Side-chain replacements in a minibinder against phosphoribosylglycinamide formyltransferase

The target is phosphoribosylglycinamide formyltransferase: MTHRRPLRLVVLISGPGTNLQALIHAQHAGELDAEIQAVFSDHIDAQGLERARRADIDARYINPADYDDGAAFDAALAQEILVYDPDLVVLAGFMRILSPSFVETFAGRMLNIHPSLLPRFKGLDTHRRVLQAGERFHGATVHFVTKDMDGGPSVIQYRIQVRTKDTATSLKDRVSQGEHIVLPRAVAWFAEQRLSVNDGAVMLDGRQLMQPVLVEGEV

The starting binder is: SLYNIFWKYDGVVYQFMDYVEKGQDDEALGILDELYEKEKDVLDAIKELRVELADDDSKDAKALLKRADYYEELVEIFEDRVKEAVEEILQ

Folding the sequences together gives this model.
């Protein structure tokens, strides 16, 4: 079996980029057979762009205000990403809704990480909403992004028990630590050609996942 | 298109939440009229789409209606969060 070249990654962020940092660390530690080719953001001041620059990774800003509509923005973004010839696109705190056309361009090779136990708590501000709802469990989900807007199929979840004394901040920090485990793991599986998606079915090591792989965090 | 209408609404919601996170309360309150206008545009577009496609069983129509359902769910989530943030600002 011929050894393949490192997986070519492009990462999209809108803010702090702590998941991007986890991928950078895994790459540099030799724990991830992948190379991050570029980081894109829709926010010029996103801290994740500075993390990319510090790691000597191309940091690209694309301004939504330069475009008349979302279709034009997404088309331009897709064209800039394609310059880097990515094998995988990772959404890691990217806050813009993407068009069906954009998703189709990267069909089968786009992952997202969301800070909830999907399908529960879609949308924003999940840590506070989980606390307000009195949930016993919280976590994060890595999933494929597909044209099915009800949610792409889940790959791996990190789950923790919500503590009585948790605040939105403490819960966010605990979940973020698990995100930094499960996202690099999913990317590693993809880089090792162990992970794929076909018609909404997630394959891992030649078997269909009927449920996401569950990583349980400490209480 | 429905995507472009939602995209504009989504952008204003995230701008609002960014102001809230940074403690820029006057700026957050200052864009509420635009936020509610864009929300109305989304909901009106969804309503019109559902009427237009009511008897259309094509694969494309079903996919678009499924997207409309998803966007409506997000509108409800965003509206609830925006309302809570406004209440916190105004006490």
């Amino acid at each position: 079996m011929t050894h393949r070249r490192p997986l070519r990654l492009v990462v999209l962020i809108s803010g702090p980029g702590t998941n991007l940092q986890a991928l950078i660390h895994a790459q540099h530690a030799g724990e991830l057979d992948a190379e991050i080719q570029a980081v894109f953001s829709d926010h010029i001041d996103a801290q994740g762009l500075e993390r990319a620059r510090r790691a000597d990774i191309d940091a690209r800003y694309i301004n939504p205000a330069d475009y008349d509509d979302g279709a034009a923005f997404d088309a331009a973004l897709a064209q800039e990403i394609l310059v880097y010839d990515p094998d995988l696109v990772v959404l890691a705190g990217f806050m813009r809704i993407l068009s069906p056309s954009f998703v189709e361009t990267f069909a089968g090779r786009m992952l997202n990480i969301h800070p909830s136990l999907l399908p529960r708590f879609k949308g924003l501000d999940t840590h506070r909403r989980v606390l307000q709802a009195g949930e016993r469990f919280h976590g994060a989900t890595v999933h494929f992004v597909t044209k099915d807007m009800d949610g792409g199929p889940s790959v791996i979840q990190y789950r923790i028990q919500v503590r009585t004394k948790d605040t939105a901040t403490s819960l966010k920090d605990r979940v973020s630590q698990g995100e930094h485990i499960v996202l690099p793991r999913a990317v590693a599986w993809f880089a090792e050609q162990r992970l794929s998606v076909n018609d909404g079915a997630v394959m891992l090591d030649g078997r269909q996942l009927m449920q996401p792989v569950l990583v349980e965090g400490e209480v | 298109s429905l995507y472009n209408i939602f995209w504009k609404y989504d952008g204003v919601v995230y701008q609002f939440m960014d102001y809230v996170e940074k403690g820029q309360d006057d700026e957050a309150l200052g864009i509420l009229d635009e936020l509610y206008e864009k929300e109305k545009d989304v909901l009106d577009a969804i309503k019109e789409l559902r009427v237009e496609l009511a008897d259309d069983d094509s694969k494309d129509a079903k996919a678009l209606l499924k997207r409309a359902d998803y966007y409506e769910e997000l509108v409800e989530i965003f509206e609830d969060r925006v309302k809570e943030a406004v209440e916190e600002i105004l006490q």

Every structure and binding outcome here is a computational prediction, and none comes from an assay.

1. True or false: the binder mutant Gly11→Pro is predicted to bind less tightly than its parent sequence, the starting design. True, and by a wide margin. Gly11, in the binder's first helix, only grazes target Arg96, yet the mutant has no reliable bound pose. Proline lacks the backbone NH that a helix needs, so it probably distorts this one.

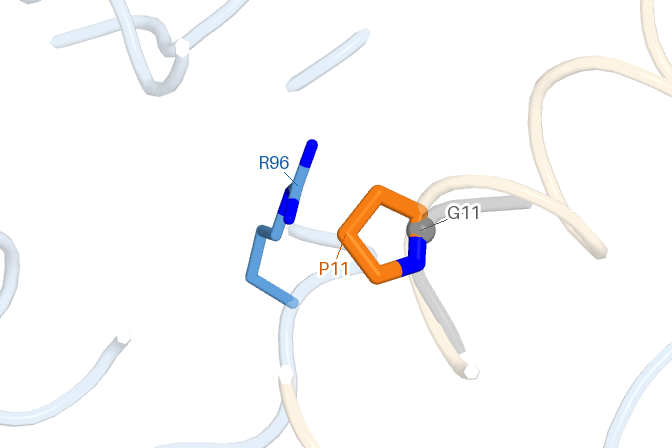
Gly11→Pro laid onto the parent sequence's pose near target Arg96, with the old residue gray, the new one orange and the target blue. The close-ups each come from a single predicted structure, whose polar contacts are dashed; only those that persist from model to model count as bonds in the text.

2. If we make Tyr14→Phe, do we lose affinity? Yes, predicted affinity falls. Tyr14, also in helix 1, rests against target Met95 and Leu124, and the mutant cannot be placed with confidence. Only a hydroxyl is removed, and those packing contacts do not explain why that matters.

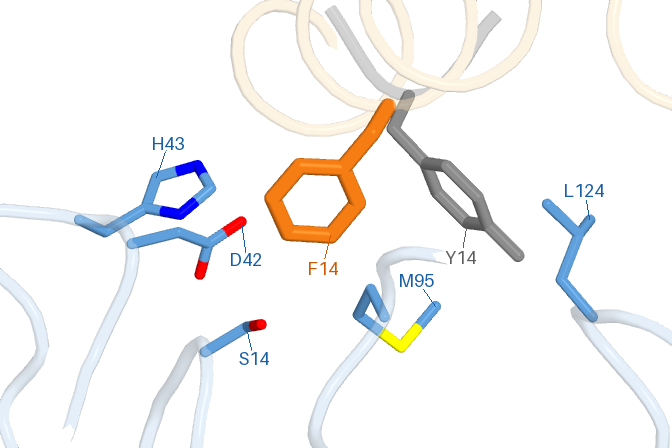
Tyr14→Phe among target Ser14, Asp42, His43, Met95 and Leu124.

3. Judge the Glu73→Trp mutant: does binding drop? Yes, computed binding drops steeply. Glu73, in the binder's third helix, forms a salt bridge with target Lys122, while the mutant finds no convincing pose. The lost charge, the bulk of the indole ring or both may be responsible.

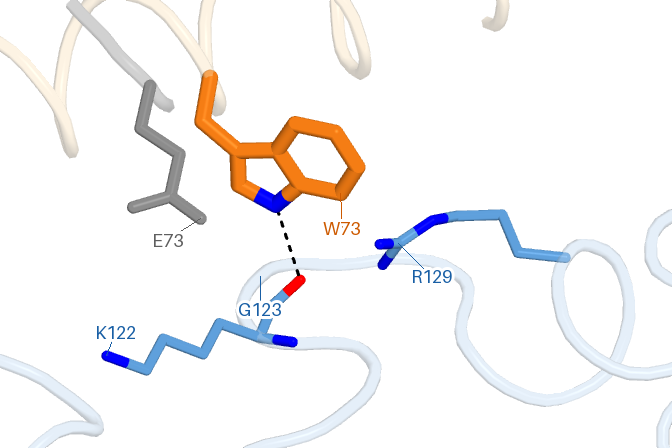
Glu73→Trp beside target Lys122, Gly123 and Arg129.

4. True or false: Trp7→His loosens the predicted hold on the target. True, it does. From helix 1, Trp7 spreads across target Pro64, Asp69, Gly70, Phe73 and Arg96. With histidine the pose becomes uncertain, presumably because a smaller, more polar ring cannot cover so broad a patch.

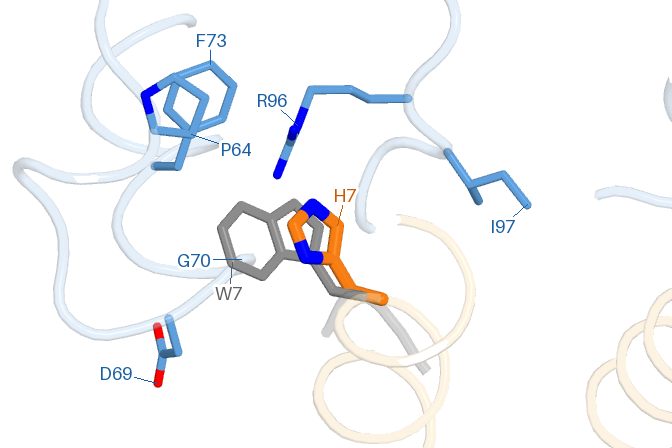
Trp7→His facing target Pro64, Asp69, Gly70, Phe73, Arg96 and Ile97.

5. Does Leu74→Ser cost us affinity? Yes, modelled affinity declines. Leu74, in helix 3, makes only glancing contact with target Ile97 and Gly123, and no dependable complex emerges with serine. Such light contact explains little, though a small polar residue may support the binder's helix less well.

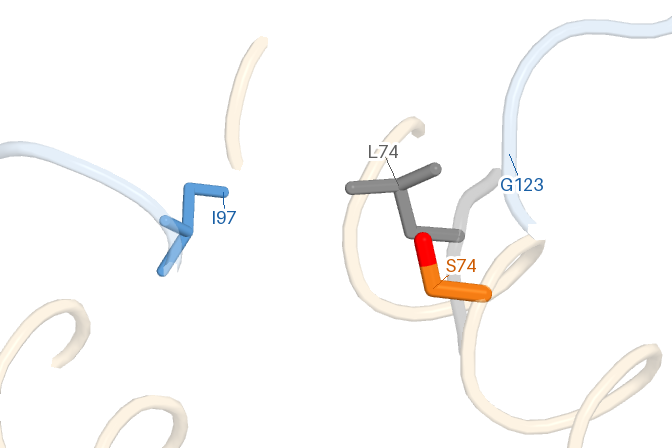
Leu74→Ser near target Ile97 and Gly123.

6. Consider Asn4→Leu: does binding drop? Yes, the predicted drop is large. Asn4, early in helix 1, lies against target Asp69 and hydrogen-bonds to the backbone of target Gly70 and Ala71. Leucine is similar in size but its side chain cannot make those bonds, which may be why the mutant has no settled pose.

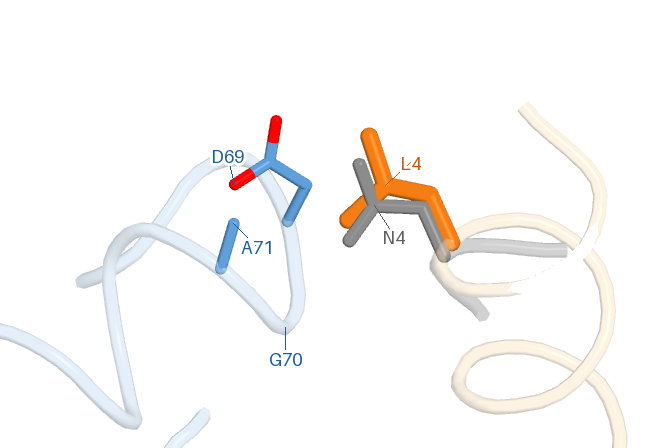
Asn4→Leu laid onto the parent sequence's pose, with target Asp69, Gly70 and Ala71.

7. True or false: the Asn4→Arg mutant is expected to bind less tightly than the parent sequence. True, far less tightly. Arginine could in principle pair with target Asp69, but no trustworthy pose appears. It is probably too long to reproduce asparagine's close bonds to the target backbone.

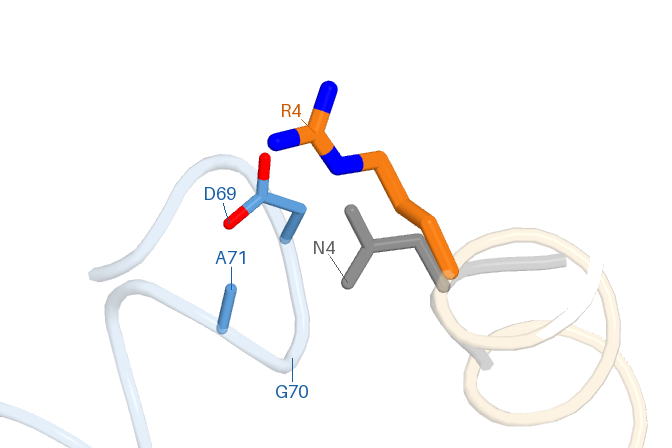
Asn4→Arg overlaid on the parent sequence's pose, beside target Asp69, Gly70 and Ala71.

8. If we make Phe6→Met, do we lose affinity? No, predicted affinity rises greatly, and this mutant becomes the parent sequence. Old and new side chains both reach from helix 1 to target Ile97, so the contacts alone do not explain the gain. Flexible methionine may fit around the branched isoleucine better than a rigid ring does.

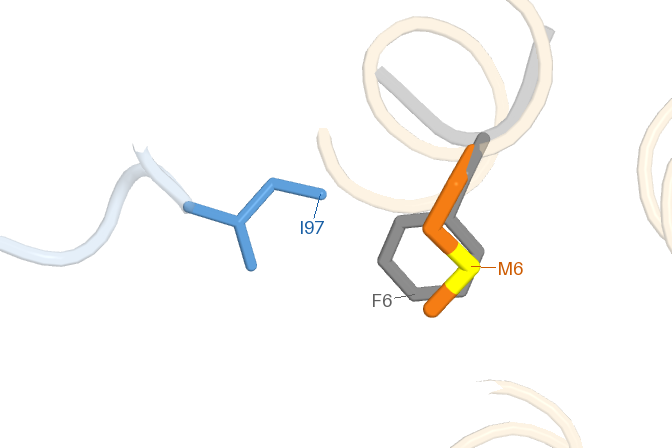
Phe6→Met next to target Ile97.

9. Judge Asn4→Lys, made with Met6 in place: does binding drop? Yes, modelled binding falls sharply. Lysine stays against target Asp69 and forms a salt bridge with it, but gives up the hydrogen bonds to the backbone of target Gly70 and Ala71. A charge pair seems a poor substitute for those precisely directed bonds.

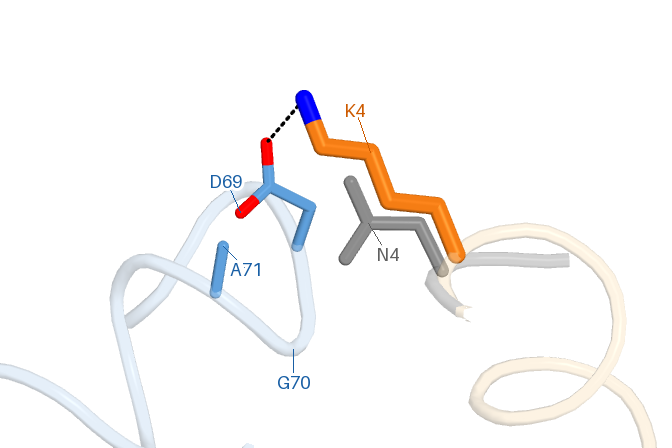
Asn4→Lys with target Asp69, Gly70 and Ala71.

10. True or false: Val13→Ala weakens predicted binding. False; it is roughly equal, and the parent sequence stays as it is. Valine in helix 1 just brushes target Leu124, and alanine makes no lasting contact, suggesting that this touch contributes little.

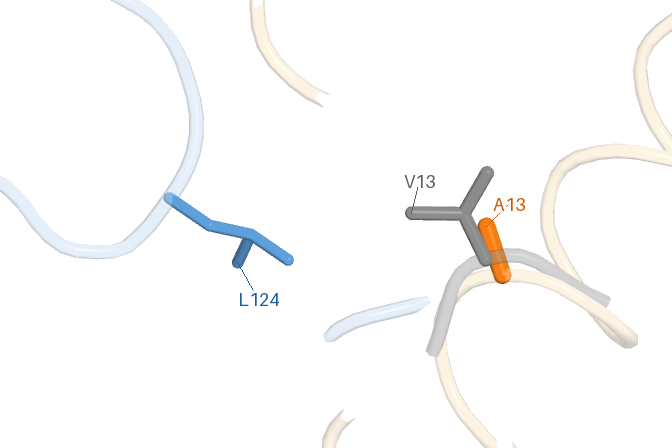
Val13→Ala near target Leu124.

11. If we make Trp7→Phe/Tyr14→Phe, does affinity suffer? Yes, computed affinity falls a long way. The parent sequence sets Trp7 on the patch around target Phe73, and Tyr14 on target Met95 and Leu124, whereas the mutant has no reliable placement. Keeping both positions aromatic is apparently not enough, though we cannot divide the loss between the replacements.

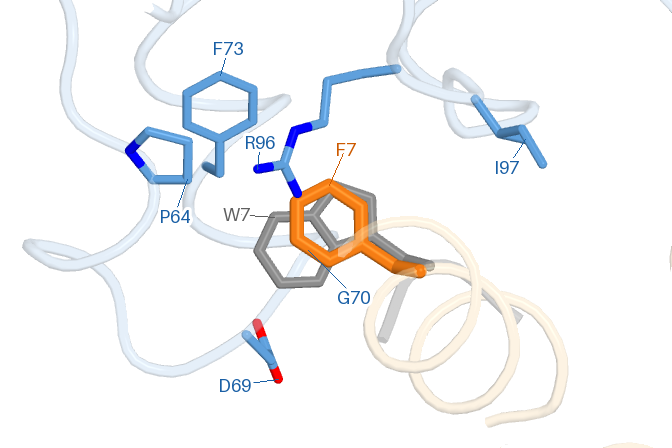
Trp7→Phe amid target Pro64, Asp69, Gly70, Phe73, Arg96 and Ile97.

12. Take Arg81→Tyr: does binding drop? No, predicted binding climbs, and Tyr81 joins Met6 in the parent sequence. Arg81, in helix 3, packs against target Leu124, Asp125 and Arg128, forming a salt bridge with the aspartate but sitting close to the arginine's like charge. Tyrosine keeps the packing on Leu124 and Asp125 without that bridge, and binder Glu88 loses its own bridge to target Arg128. Relief from repulsion plausibly outweighs these losses.

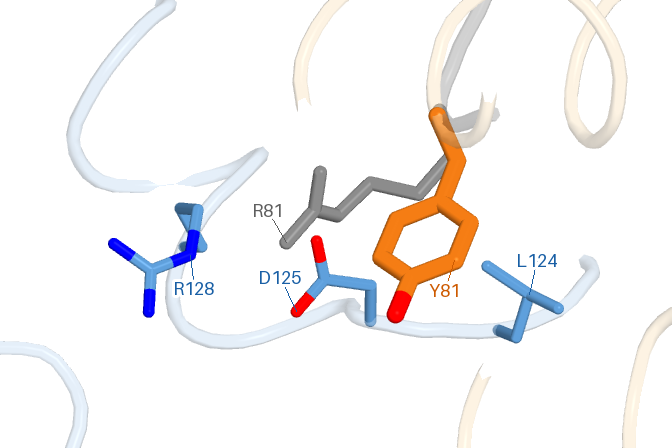
Arg81→Tyr beside target Leu124, Asp125 and Arg128.

13. True or false: Asn4→Tyr/Tyr14→Trp is predicted to bind less tightly than the parent sequence. True, much less tightly. Trp14 still lies on target Met95 and Leu124 and adds a hydrogen bond to the Met95 backbone. Tyr4, however, merely skims target Gly70, losing asparagine's hydrogen bonds to target Asp69 and the backbone of Gly70 and Ala71. The earlier mutants make position 4 the likelier cause, but neither replacement is tested alone.

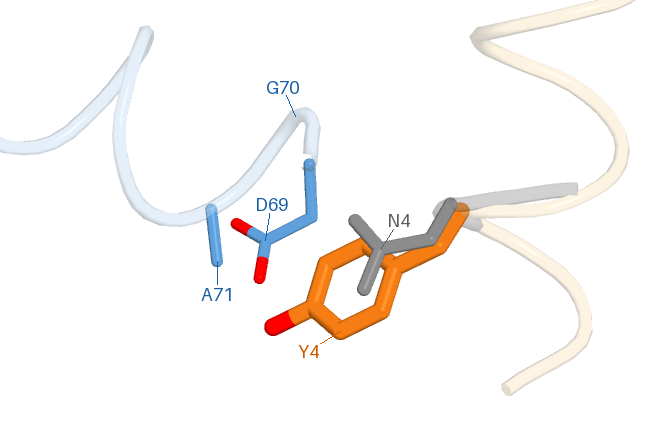
Asn4→Tyr near target Asp69, Gly70 and Ala71.

14. Do we lose affinity with Trp7→Asn? Yes, expected affinity falls. Asparagine hydrogen-bonds to target Arg96 but abandons tryptophan's broad packing. Nearby, binder Tyr3 picks up contact with target Ala71 and Pro100, while binder Asn4 loses its bond to the backbone of target Gly70. As with histidine, a small polar group seems unable to stand in for the large ring.

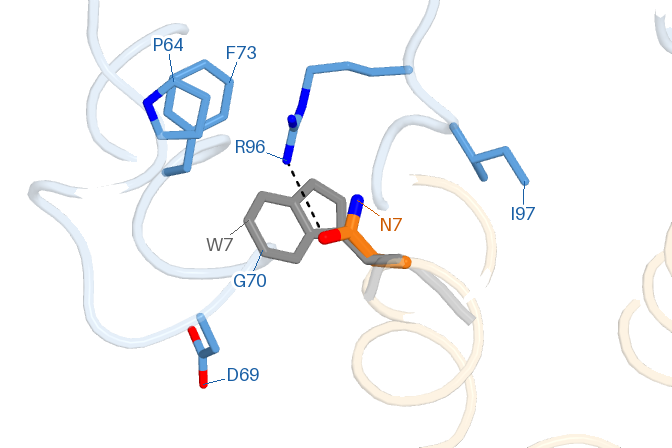
Trp7→Asn facing target Pro64, Asp69, Gly70, Phe73, Arg96 and Ile97.

15. Judge the Asn4→His mutant: does binding drop? Yes, it drops in the prediction. Histidine rests on target Asp69 and bonds to the backbone of target Asp68 and Gly70, but lacks asparagine's hydrogen bonds to Asp69 and Ala71. Binder Trp7 also gains a backbone hydrogen bond with target Arg96 and loses its packing against Asp69. The geometry of the bonds at position 4 appears to matter, beyond polarity alone.

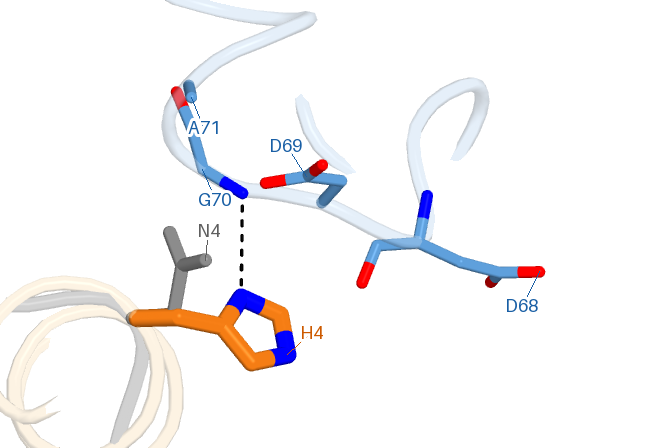
Asn4→His with target Asp68, Asp69, Gly70 and Ala71.

16. True or false: Tyr14→Leu/Glu84→Phe lowers predicted affinity. False; it raises it, and both replacements enter the parent sequence. Leu14 keeps contact with target Met95 and exchanges target Leu124 for Arg96, against which binder Trp7 no longer packs. In helix 3, Glu84's hydrogen bond to target Gln132 gives way to Phe84 lying against target Arg128, a common pairing of ring and cation. Binder Asp80 gains a salt bridge to that arginine, and binder Ile77 meets target Gly123. Either replacement, or both, could supply the gain.

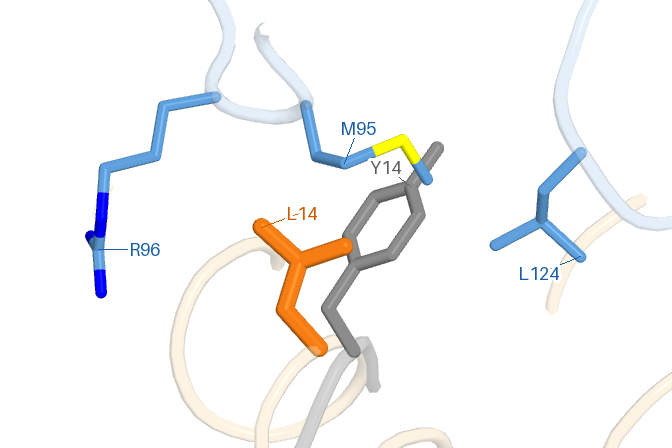
Tyr14→Leu beside target Met95, Arg96 and Leu124.

17. If we make Asn4→Leu in this parent sequence, do we lose affinity? Yes, modelled affinity falls. Leucine nestles against target Asp69, Gly70 and Ala71 but forms none of asparagine's bonds to the backbone. Binder Tyr3 gains a bond to the backbone of target Gly70, yet loses those to target Ile97 and Ser99, along with its packing against target Asp74. Asn4 may therefore help position its neighbor as well.

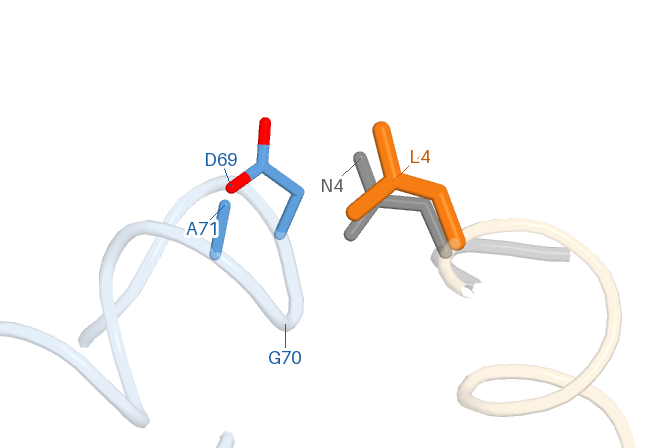
Asn4→Leu next to target Asp69, Gly70 and Ala71.

The best-ranked design carries Phe6→Met/Tyr14→Leu/Arg81→Tyr/Glu84→Phe, has a confidently modelled interface, and is predicted to bind far better than the start. Its sequence is: SLYNIMWKYDGVVLQFMDYVEKGQDDEALGILDELYEKEKDVLDAIKELRVELADDDSKDAKALLKRADYYEELVEIFEDYVKFAVEEILQ

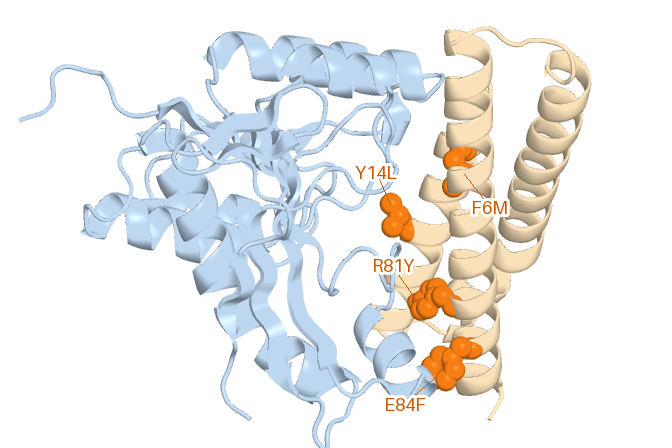
The whole final complex, with the target pale blue, the binder pale orange and the side chains that differ from the start as orange spheres.

What, then, does this target want? On helix 1, the predictions favor polar groups that reach the target's backbone: binder Asn4 to Gly70 and Ala71, supported by the unvaried Tyr3 to Ile97 and Ser99 and Asp10 to Ile97. They also favor a broad tryptophan at position 7 over target Pro64 and Phe73, and a flexible methionine at position 6 against target Ile97. On helix 3, they prefer neutral tyrosine to arginine at position 81, near target Arg128. Hydrophobic Leu14 on target Met95 and Phe84 on target Arg128 are favored as a pair.

The predictions argue against proline at binder position 11, tryptophan at 73, serine at 74, phenylalanine in place of Tyr14 and smaller side chains at 7. Most consistently, they favor leaving Asn4 alone, since no hydrophobic, charged or aromatic mutant tried there matches it.